# Side-chain replacements in a minibinder against FlhE

A tryptophan, flanked in its strand by an alanine and an arginine, marks the site considered here on the flagellar protein FlhE. The binder is a helical miniprotein of 83 residues.

Target sequence: MRTLLAILLFPLLVQAAGEGMWQASSVGITLNHRGESMSSAPLSTRQPASGLMTLVAWRYQLIGPTPSGLRVRLCSQSRCVELEGQSGTTVAFSGIAAAEPLRFIWEVPGGGRLIPPLKVQRNEVIVNYR

Starting binder: SDEEAARAAAEVRRLIVQLLRVLREGTDADRAIRLVRRIRRTIRDLARSSDSPDVADDVAFLRIFLNSIIEHSPSLIVPAILQ

Modelled complex:
């Protein structure tokens, strides 16, 4: 009986399976002061997600004008990426656990009040993982 | 209608997962190209299904995501897809 050989050949014929994707969005923050960092609510999945992040798409929308010098970062627990513009993609989270929450971090340089305040209408991610 | 938009959005997501599987295997460039074309058609259908600003925003975001998937594909597949 050549069952052992057939078993060994069967795993070699199995194609790679299963990639996943989750999406989360939230109402953004209001930032009233220069020189202070403020975090969005954590963006996470409600569904089980296992594996590691590969590609992350991100976007946000502001109410009113963009303050001069606005700094926007997207952060996992251990890693932050500087964001340019109001939408884009990144591979910088490759290898982070698929279900780990992401947060937007907002800051405008300087001191004193930010007038008008930075108002974030919405921030959103799509996370691909394998 | 809202039902049409929801159906088209679900189809786009399903097709993107299939595209990612095909690209990960790296053995069937023609199937990847056909999937990209079908995803683009389905995104157009989503855009036509509703005049809602929320749908328009979702369409724009899905296009950015699809283009980034294509840009980060293996080099042998990317030239065939980008045209």
């Amino acid at each position: 009986m050549r069952t052992l050989l057939a078993i060994l050949l069967f795993p070699l014929l199995v194609q790679a399976a299963g990639e996943g994707m989750w999406q989360a969005s939230s109402v953004g923050i209001t930032l009233n002061h220069r020189g202070e960092s403020m975090s969005s609510a954590p963006l996470s999945t409600r569904q089980p997600a296992s594996g590691l992040m590969t590609l992350v798409a991100w976007r946000y929308q502001l109410i009113g004008p963009t303050p001069s010098g606005l700094r926007v970062r997207l952060c996992s627990q251990s890693r932050c990426v500087e964001l340019e513009g109001q939408s884009g993609t990144t591979v910088a989270f490759s290898g982070i656990a698929a279900a780990e929450p992401l947060r937007f971090i907002w800051e405008v340089p300087g001191g004193g009040r930010l007038i008008p305040p930075l108002k974030v209408q919405r921030n959103e991610v799509i996370v691909n993982y394998r | 209608s809202d039902e049409e938009a929801a159906r088209a959005a679900a189809e786009v997501r399903r097709l993107i997962v299939q595209l990612l599987r095909v690209l990960r295997e790296g053995t069937d460039a023609d199937r990847a190209i056909r999937l990209v074309r079908r995803i683009r058609r389905t995104i157009r259908d989503l855009a036509r299904s509703s005049d809602s600003p929320d749908v328009a925003d979702d369409v724009a975001f899905l296009r950015i995501f699809l283009n980034s998937i294509i840009e980060h594909s293996p080099s042998l597949i990317v030239p065939a897809i980008l045209q």

Each effect reported rests on how a model rates a predicted interface, so structures and outcomes alike are computed, not measured. Every variant is made from the working design, the best so far, and compared with it.

## 1. Positions 20, 61 and 69

The variant with L to K at position 20, F to V at position 61 and I to V at position 69 shows poorer predicted binding. It adds a charge to helix 1 and shrinks two hydrophobic side chains on helix 3. Neither it nor the start docks reliably, so contacts cannot explain the difference. The start remains the working design.

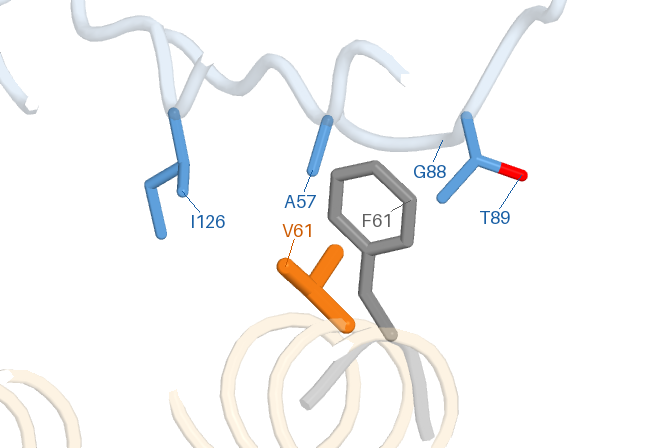
F to V at position 61 near target A57, G88, T89 and I126, with the old binder laid onto the new pose, the old side chain gray, the new one orange and target residues blue. Here and below, any dashes link polar atoms that lie close in one sampled model; the text follows the consensus of the predictions, so the two can differ.

## 2. Positions 20 and 21

Flagging L to R at position 20 with R to E at position 21: predicted to be looser than the working design. Both lie on helix 1, where one replacement introduces a charge and the other reverses one. The binder's placement is again too uncertain to suggest a cause, and neither is kept.

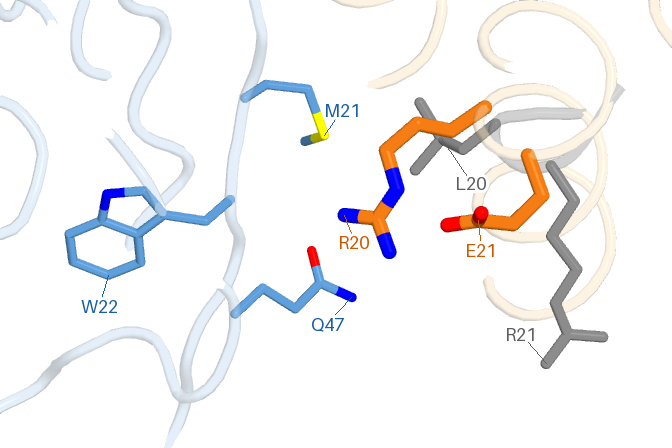
L to R at position 20 and R to E at position 21 near target M21, W22 and Q47, with the old binder laid onto the new pose.

## 3. Positions 65 and 69

Relative to the working design, the variant with F to Y at position 65 and I to L at position 69 is predicted to bind far better. The binder now takes a well-defined pose. On helix 3, Y65 lies against target L55, A57, I126 and N128 and hydrogen bonds to N128, while L69 just brushes L55 and N128.

Tyrosine keeps the aromatic ring and adds a hydroxyl, which plausibly suits a hydrophobic patch with an amide at its edge. The two replacements share the credit, and both enter the working design.

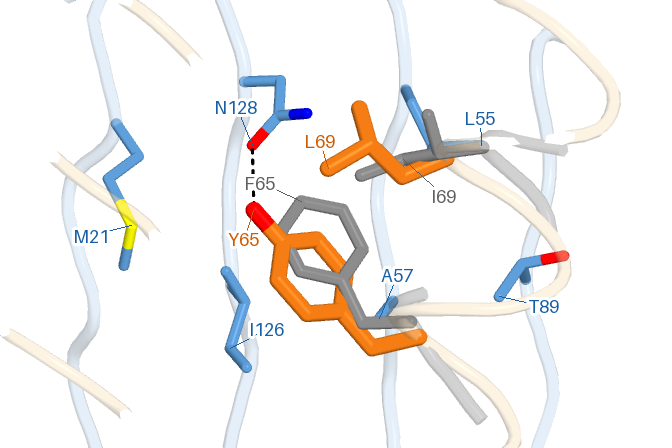
F to Y at position 65 and I to L at position 69, with target L55, A57, I126 and N128.

## 4. Positions 57, 58 and 61

With D to A at position 57, D to F at position 58 and F to L at position 61, the binder's computed affinity falls sharply. In the working design, helix 3 residue D57 makes a backbone hydrogen bond with target R59 and also bonds to Q61, and D58 forms a salt bridge with R59. Binder F61 rests on target A57, W58, R59, E124 and I126.

In the variant the pose shifts. Binder A57 meets target R122, F58 meets Q23, and L61 stays on much the same patch. Binder L20 and D54 gain contacts, while S68 and H72 lose some. Removing two acids beside an arginine may be costly, though the lost ring could matter too. The variant is dropped.

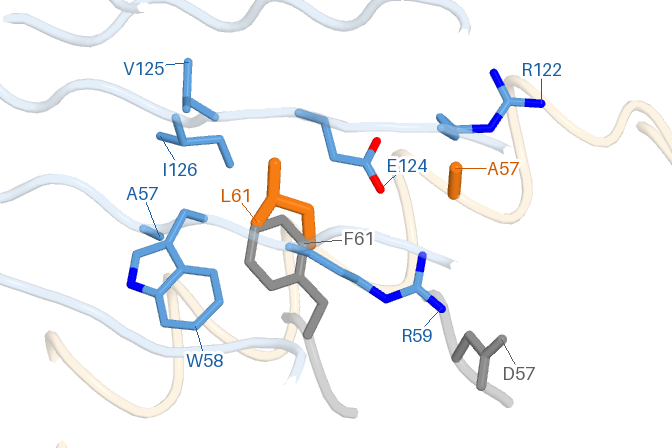
F to L at position 61 and D to A at position 57, with target A57, W58, R59, R122, E124 and I126.

## 5. Arginine at position 61

The variant with F to R at position 61 shows much poorer predicted binding. The ring that spans target A57, W58, R59, E124 and I126 is gone, and no dependable pose remains. Arginine could in principle pair with target E124, but it also brings positive charge toward R59 and probably covers the nonpolar surface poorly. F61 stays.

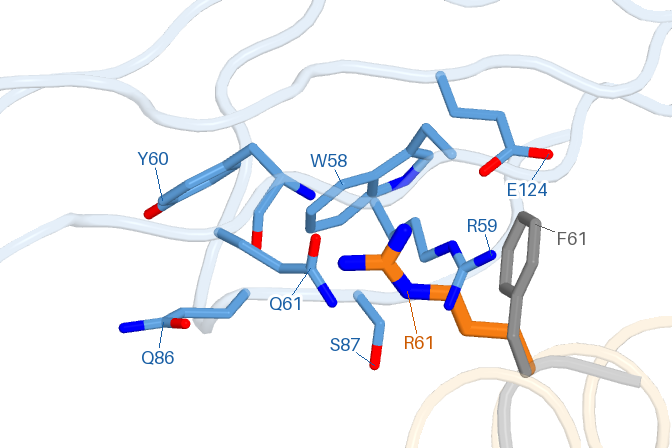
F to R at position 61, laid onto the earlier pose, near target W58, R59, Q61 and E124.

## 6. Glutamate at position 61

Flagging F to E at position 61: expected to be far looser than the working design. The opposite charge also leaves the binder without a settled position, despite the nearby target R59. Together, these two single replacements suggest that the patch around target A57 and I126 favors a nonpolar face over either charge. F61 is retained.

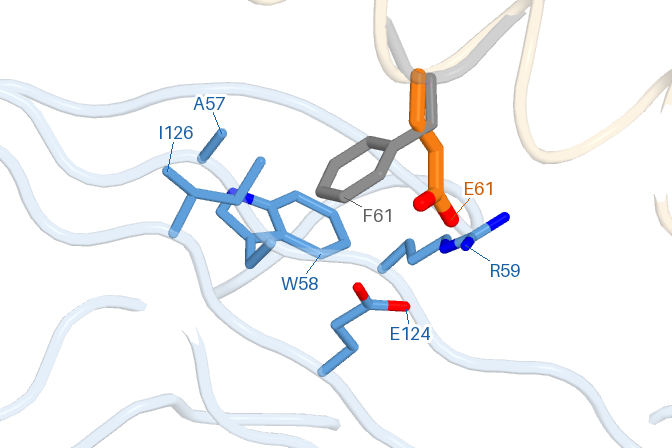
F to E at position 61, laid onto the earlier pose, near target A57, W58, R59, E124 and I126.

## 7. Positions 16, 61 and 69

Relative to the working design, the combination of I to W at position 16, F to I at position 61 and L to S at position 69 is predicted to bind far worse. Beforehand, I16 on helix 1 touches target M21, F61 covers its patch and L69 grazes target L55 and N128. The variant cannot be placed reliably. Branched isoleucine may be a poor substitute for a flat ring, or tryptophan may crowd M21, but the effects are inseparable. None is carried forward.

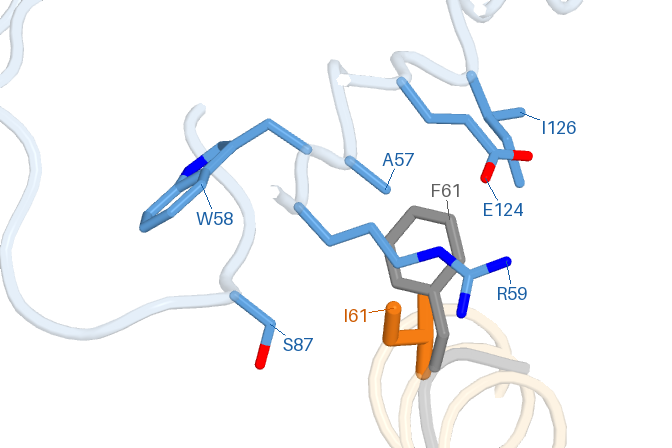
F to I at position 61, laid onto the earlier pose, near target A57, W58, R59 and I126.

## 8. Positions 61 and 68

With F to Q at position 61 and S to L at position 68, modelled affinity drops steeply. Binder S68, on helix 3, normally sits against target L55 and T89 and hydrogen bonds to T89. Leucine is bulkier and has no hydroxyl, and the variant has no trustworthy pose. Losing F61 could be enough to explain this, so the cost of L68 is unknown. The working design stands.

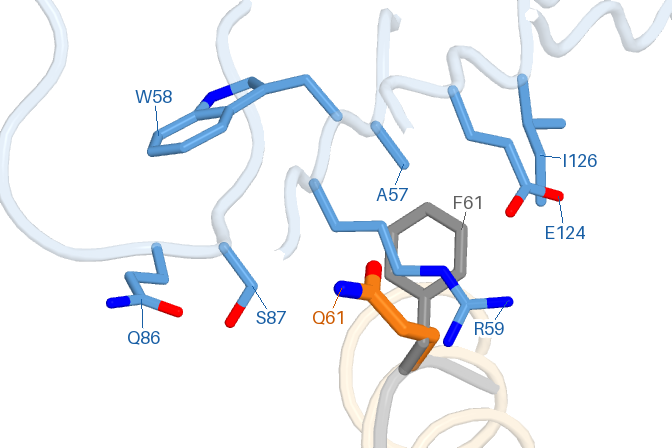
F to Q at position 61, laid onto the earlier pose, near target A57, W58, R59, E124 and I126.

## 9. Position 64

The variant with I to T at position 64 shows essentially unchanged predicted binding. On helix 3, I64 leans on target G88, whereas the smaller, more polar T64 only skims T89. The G88 contact therefore seems to contribute little. With nothing gained, I64 stays.

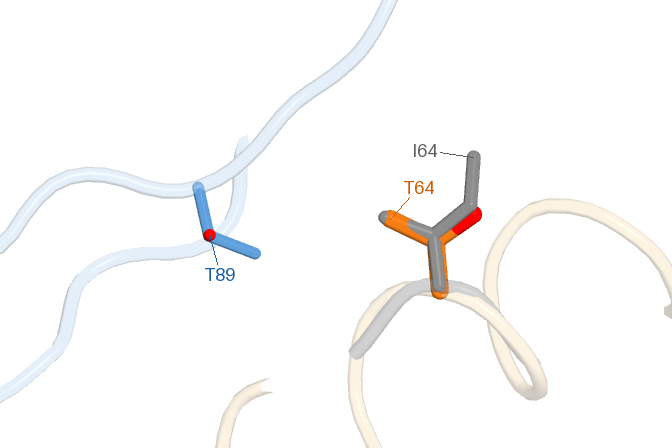
I to T at position 64 beside target T89, with the old binder laid onto the new pose.

## 10. Position 72

Flagging H to F at position 72: predicted to be looser than the working design. Either ring at this helix 3 position lies against target V91, so the contacts do not explain the loss. Histidine's polar nitrogens may suit the surroundings better than a plain hydrocarbon ring. H72 is kept.

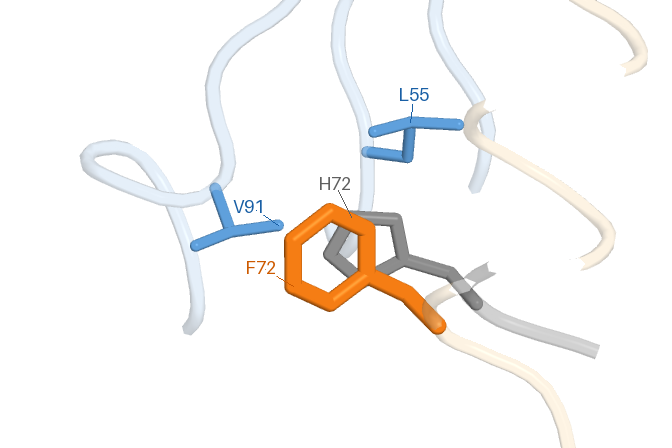
H to F at position 72, with target L55 and V91.

## 11. Position 20

Relative to the working design, L to F at position 20 is expected to weaken binding. Binder L20 contacts target M21, while F20 contacts N128 instead. The larger, stiffer side chain may fit awkwardly between helix 1 and the target's strands. The replacement is set aside.

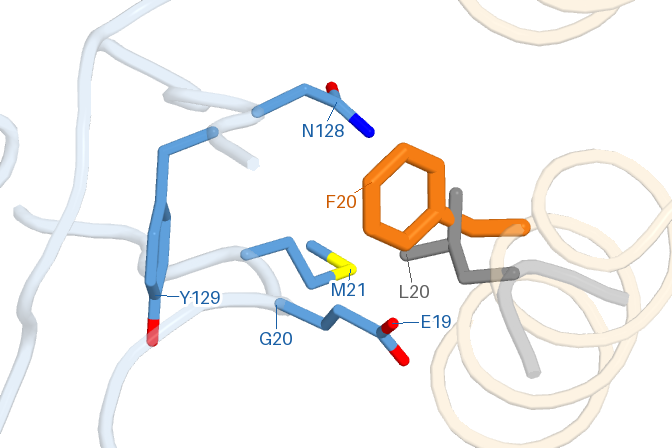
L to F at position 20, with target E19, G20, M21 and N128.

## 12. Position 13

With R to Y at position 13, the binder's predicted affinity rises. R13 on helix 1 has no lasting contact with the target, but Y13 settles against target M21 and I126. An aromatic ring suits methionine and isoleucine, and it probably extends the buried nonpolar surface, since binder F61 and Y65 also reach I126. Y13 joins the working design.

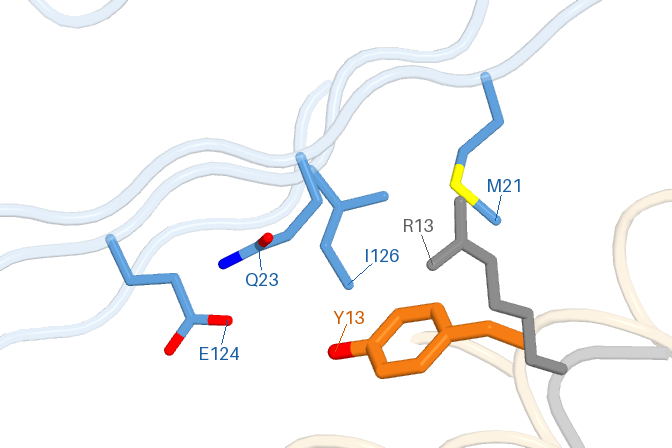
R to Y at position 13, with target M21, Q23, E124 and I126.

## 13. Positions 16, 20 and 68

The variant with I to A at position 16, L to A at position 20 and S to G at position 68 shows better predicted binding. In the working design, I16 touches target M21, L20 now touches N128, and S68 hydrogen bonds to T89. Their successors make only glancing contacts: A16 with target N128, A20 with E19 and N128, and G68 with L55 and T89.

The new contacts appear elsewhere on helix 1, where Y13 reaches target Q23, V17 reaches G20 and R21 reaches E19. On helix 3, L69 loses some contact with target L55. Smaller side chains may let helix 1 seat more closely, although no single replacement can be credited. All three are carried forward.

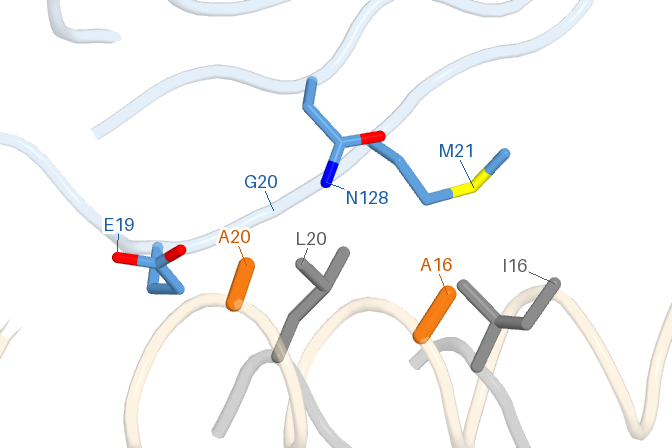
L to A at position 20 and I to A at position 16, with target E19, G20, M21 and N128.

## 14. Positions 61, 65 and 69

Flagging F to N at position 61, Y to H at position 65 and L to E at position 69: computed to be much looser than the working design. The old side chains face a stretch that includes target L55, A57 and I126, with Y65 also bonded to N128. The new ones leave the pose unresolved, probably because this face of helix 3 becomes too polar for that stretch. The variant is dropped.

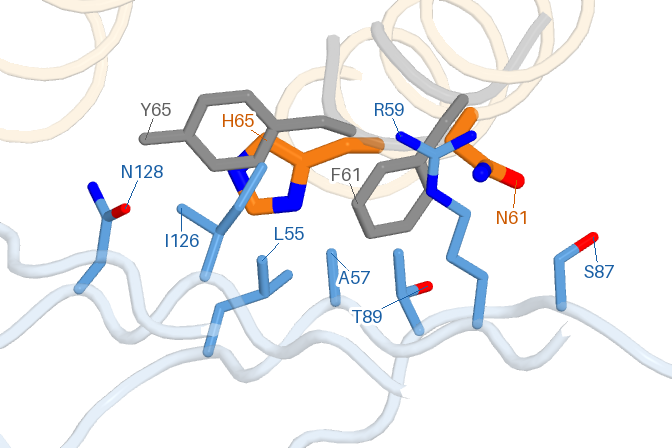
F to N at position 61 and Y to H at position 65, laid onto the earlier pose, near target L55, A57, R59, I126 and N128.

## 15. Position 43

Relative to the working design, the variant with I to L at position 43 is predicted to bind about the same. Neither isomer at this helix 2 position keeps contact with the target, which fits the neutral result. I43 stays.

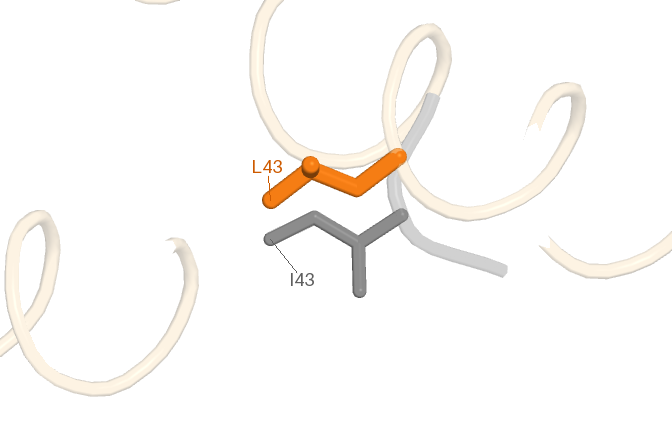
I to L at position 43, with no target residue close enough to be drawn.

## 16. Position 76

With L to P at position 76, computed affinity rises. This loop position has no persistent target contact before or after. Nearby, however, binder L69 comes to rest on target L55, and H72 gains a hydrogen bond to T89. Proline restricts the backbone and may help position the end of helix 3, an indirect effect that remains an inference. P76 is kept.

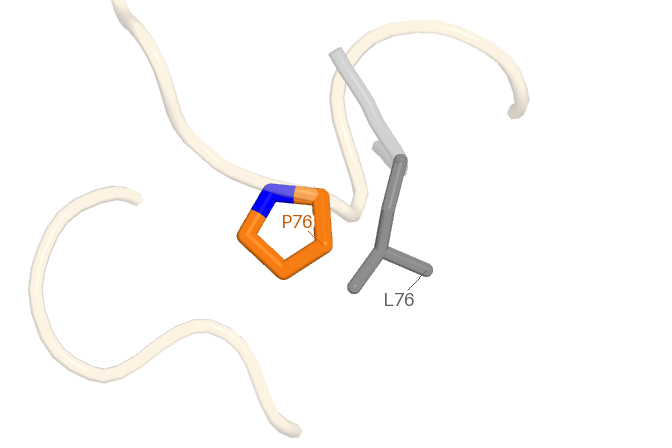
L to P at position 76, with no target residue close enough to be drawn.

## The resulting design

Variant 16 is the best overall and is predicted to bind far better than the start, with a confidently modelled interface. It carries Y13, A16, A20, Y65, G68, L69 and P76.

Final binder: SDEEAARAAAEVYRLAVQLARVLREGTDADRAIRLVRRIRRTIRDLARSSDSPDVADDVAFLRIYLNGLIEHSPSPIVPAILQ

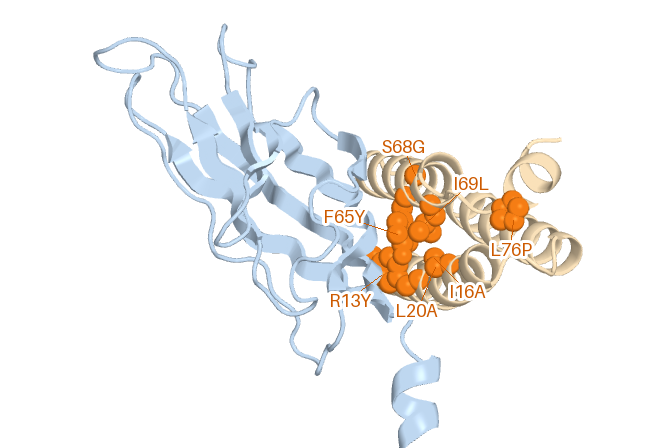
The whole final complex, with the target pale blue, the binder pale orange and side chains that differ from the start as orange spheres.

## What FlhE wants from a binder

The predictions favor aromatic rings gathered around target I126. Binder F61 covers the patch at target A57, W58 and R59, Y65 combines nonpolar contact with a hydrogen bond to target N128, and Y13 extends the cluster to target M21. Single replacements support F61 and Y13, while the gain with Y65 is shared with L69, which lies on target L55.

Around this core, the favored design places polar partners. Binder D57 hydrogen bonds to target R59 and Q61, D58 forms salt bridges with R59 and R122, and H72 bonds to T89. Binder R24 pairs with target E19, though it also sits near the like charge of R130. Of these, only H72 is tested alone.

The predictions also favor small residues at positions 16, 20 and 68 as a set, and proline in the loop at 76. Positions 43 and 64 tolerate the one alternative tried at each. They argue against phenylalanine at 20 or 72 and, less directly, against removing the acids at 57 and 58. Above all, they disfavor replacing F61, since every variant that does so has weaker predicted binding.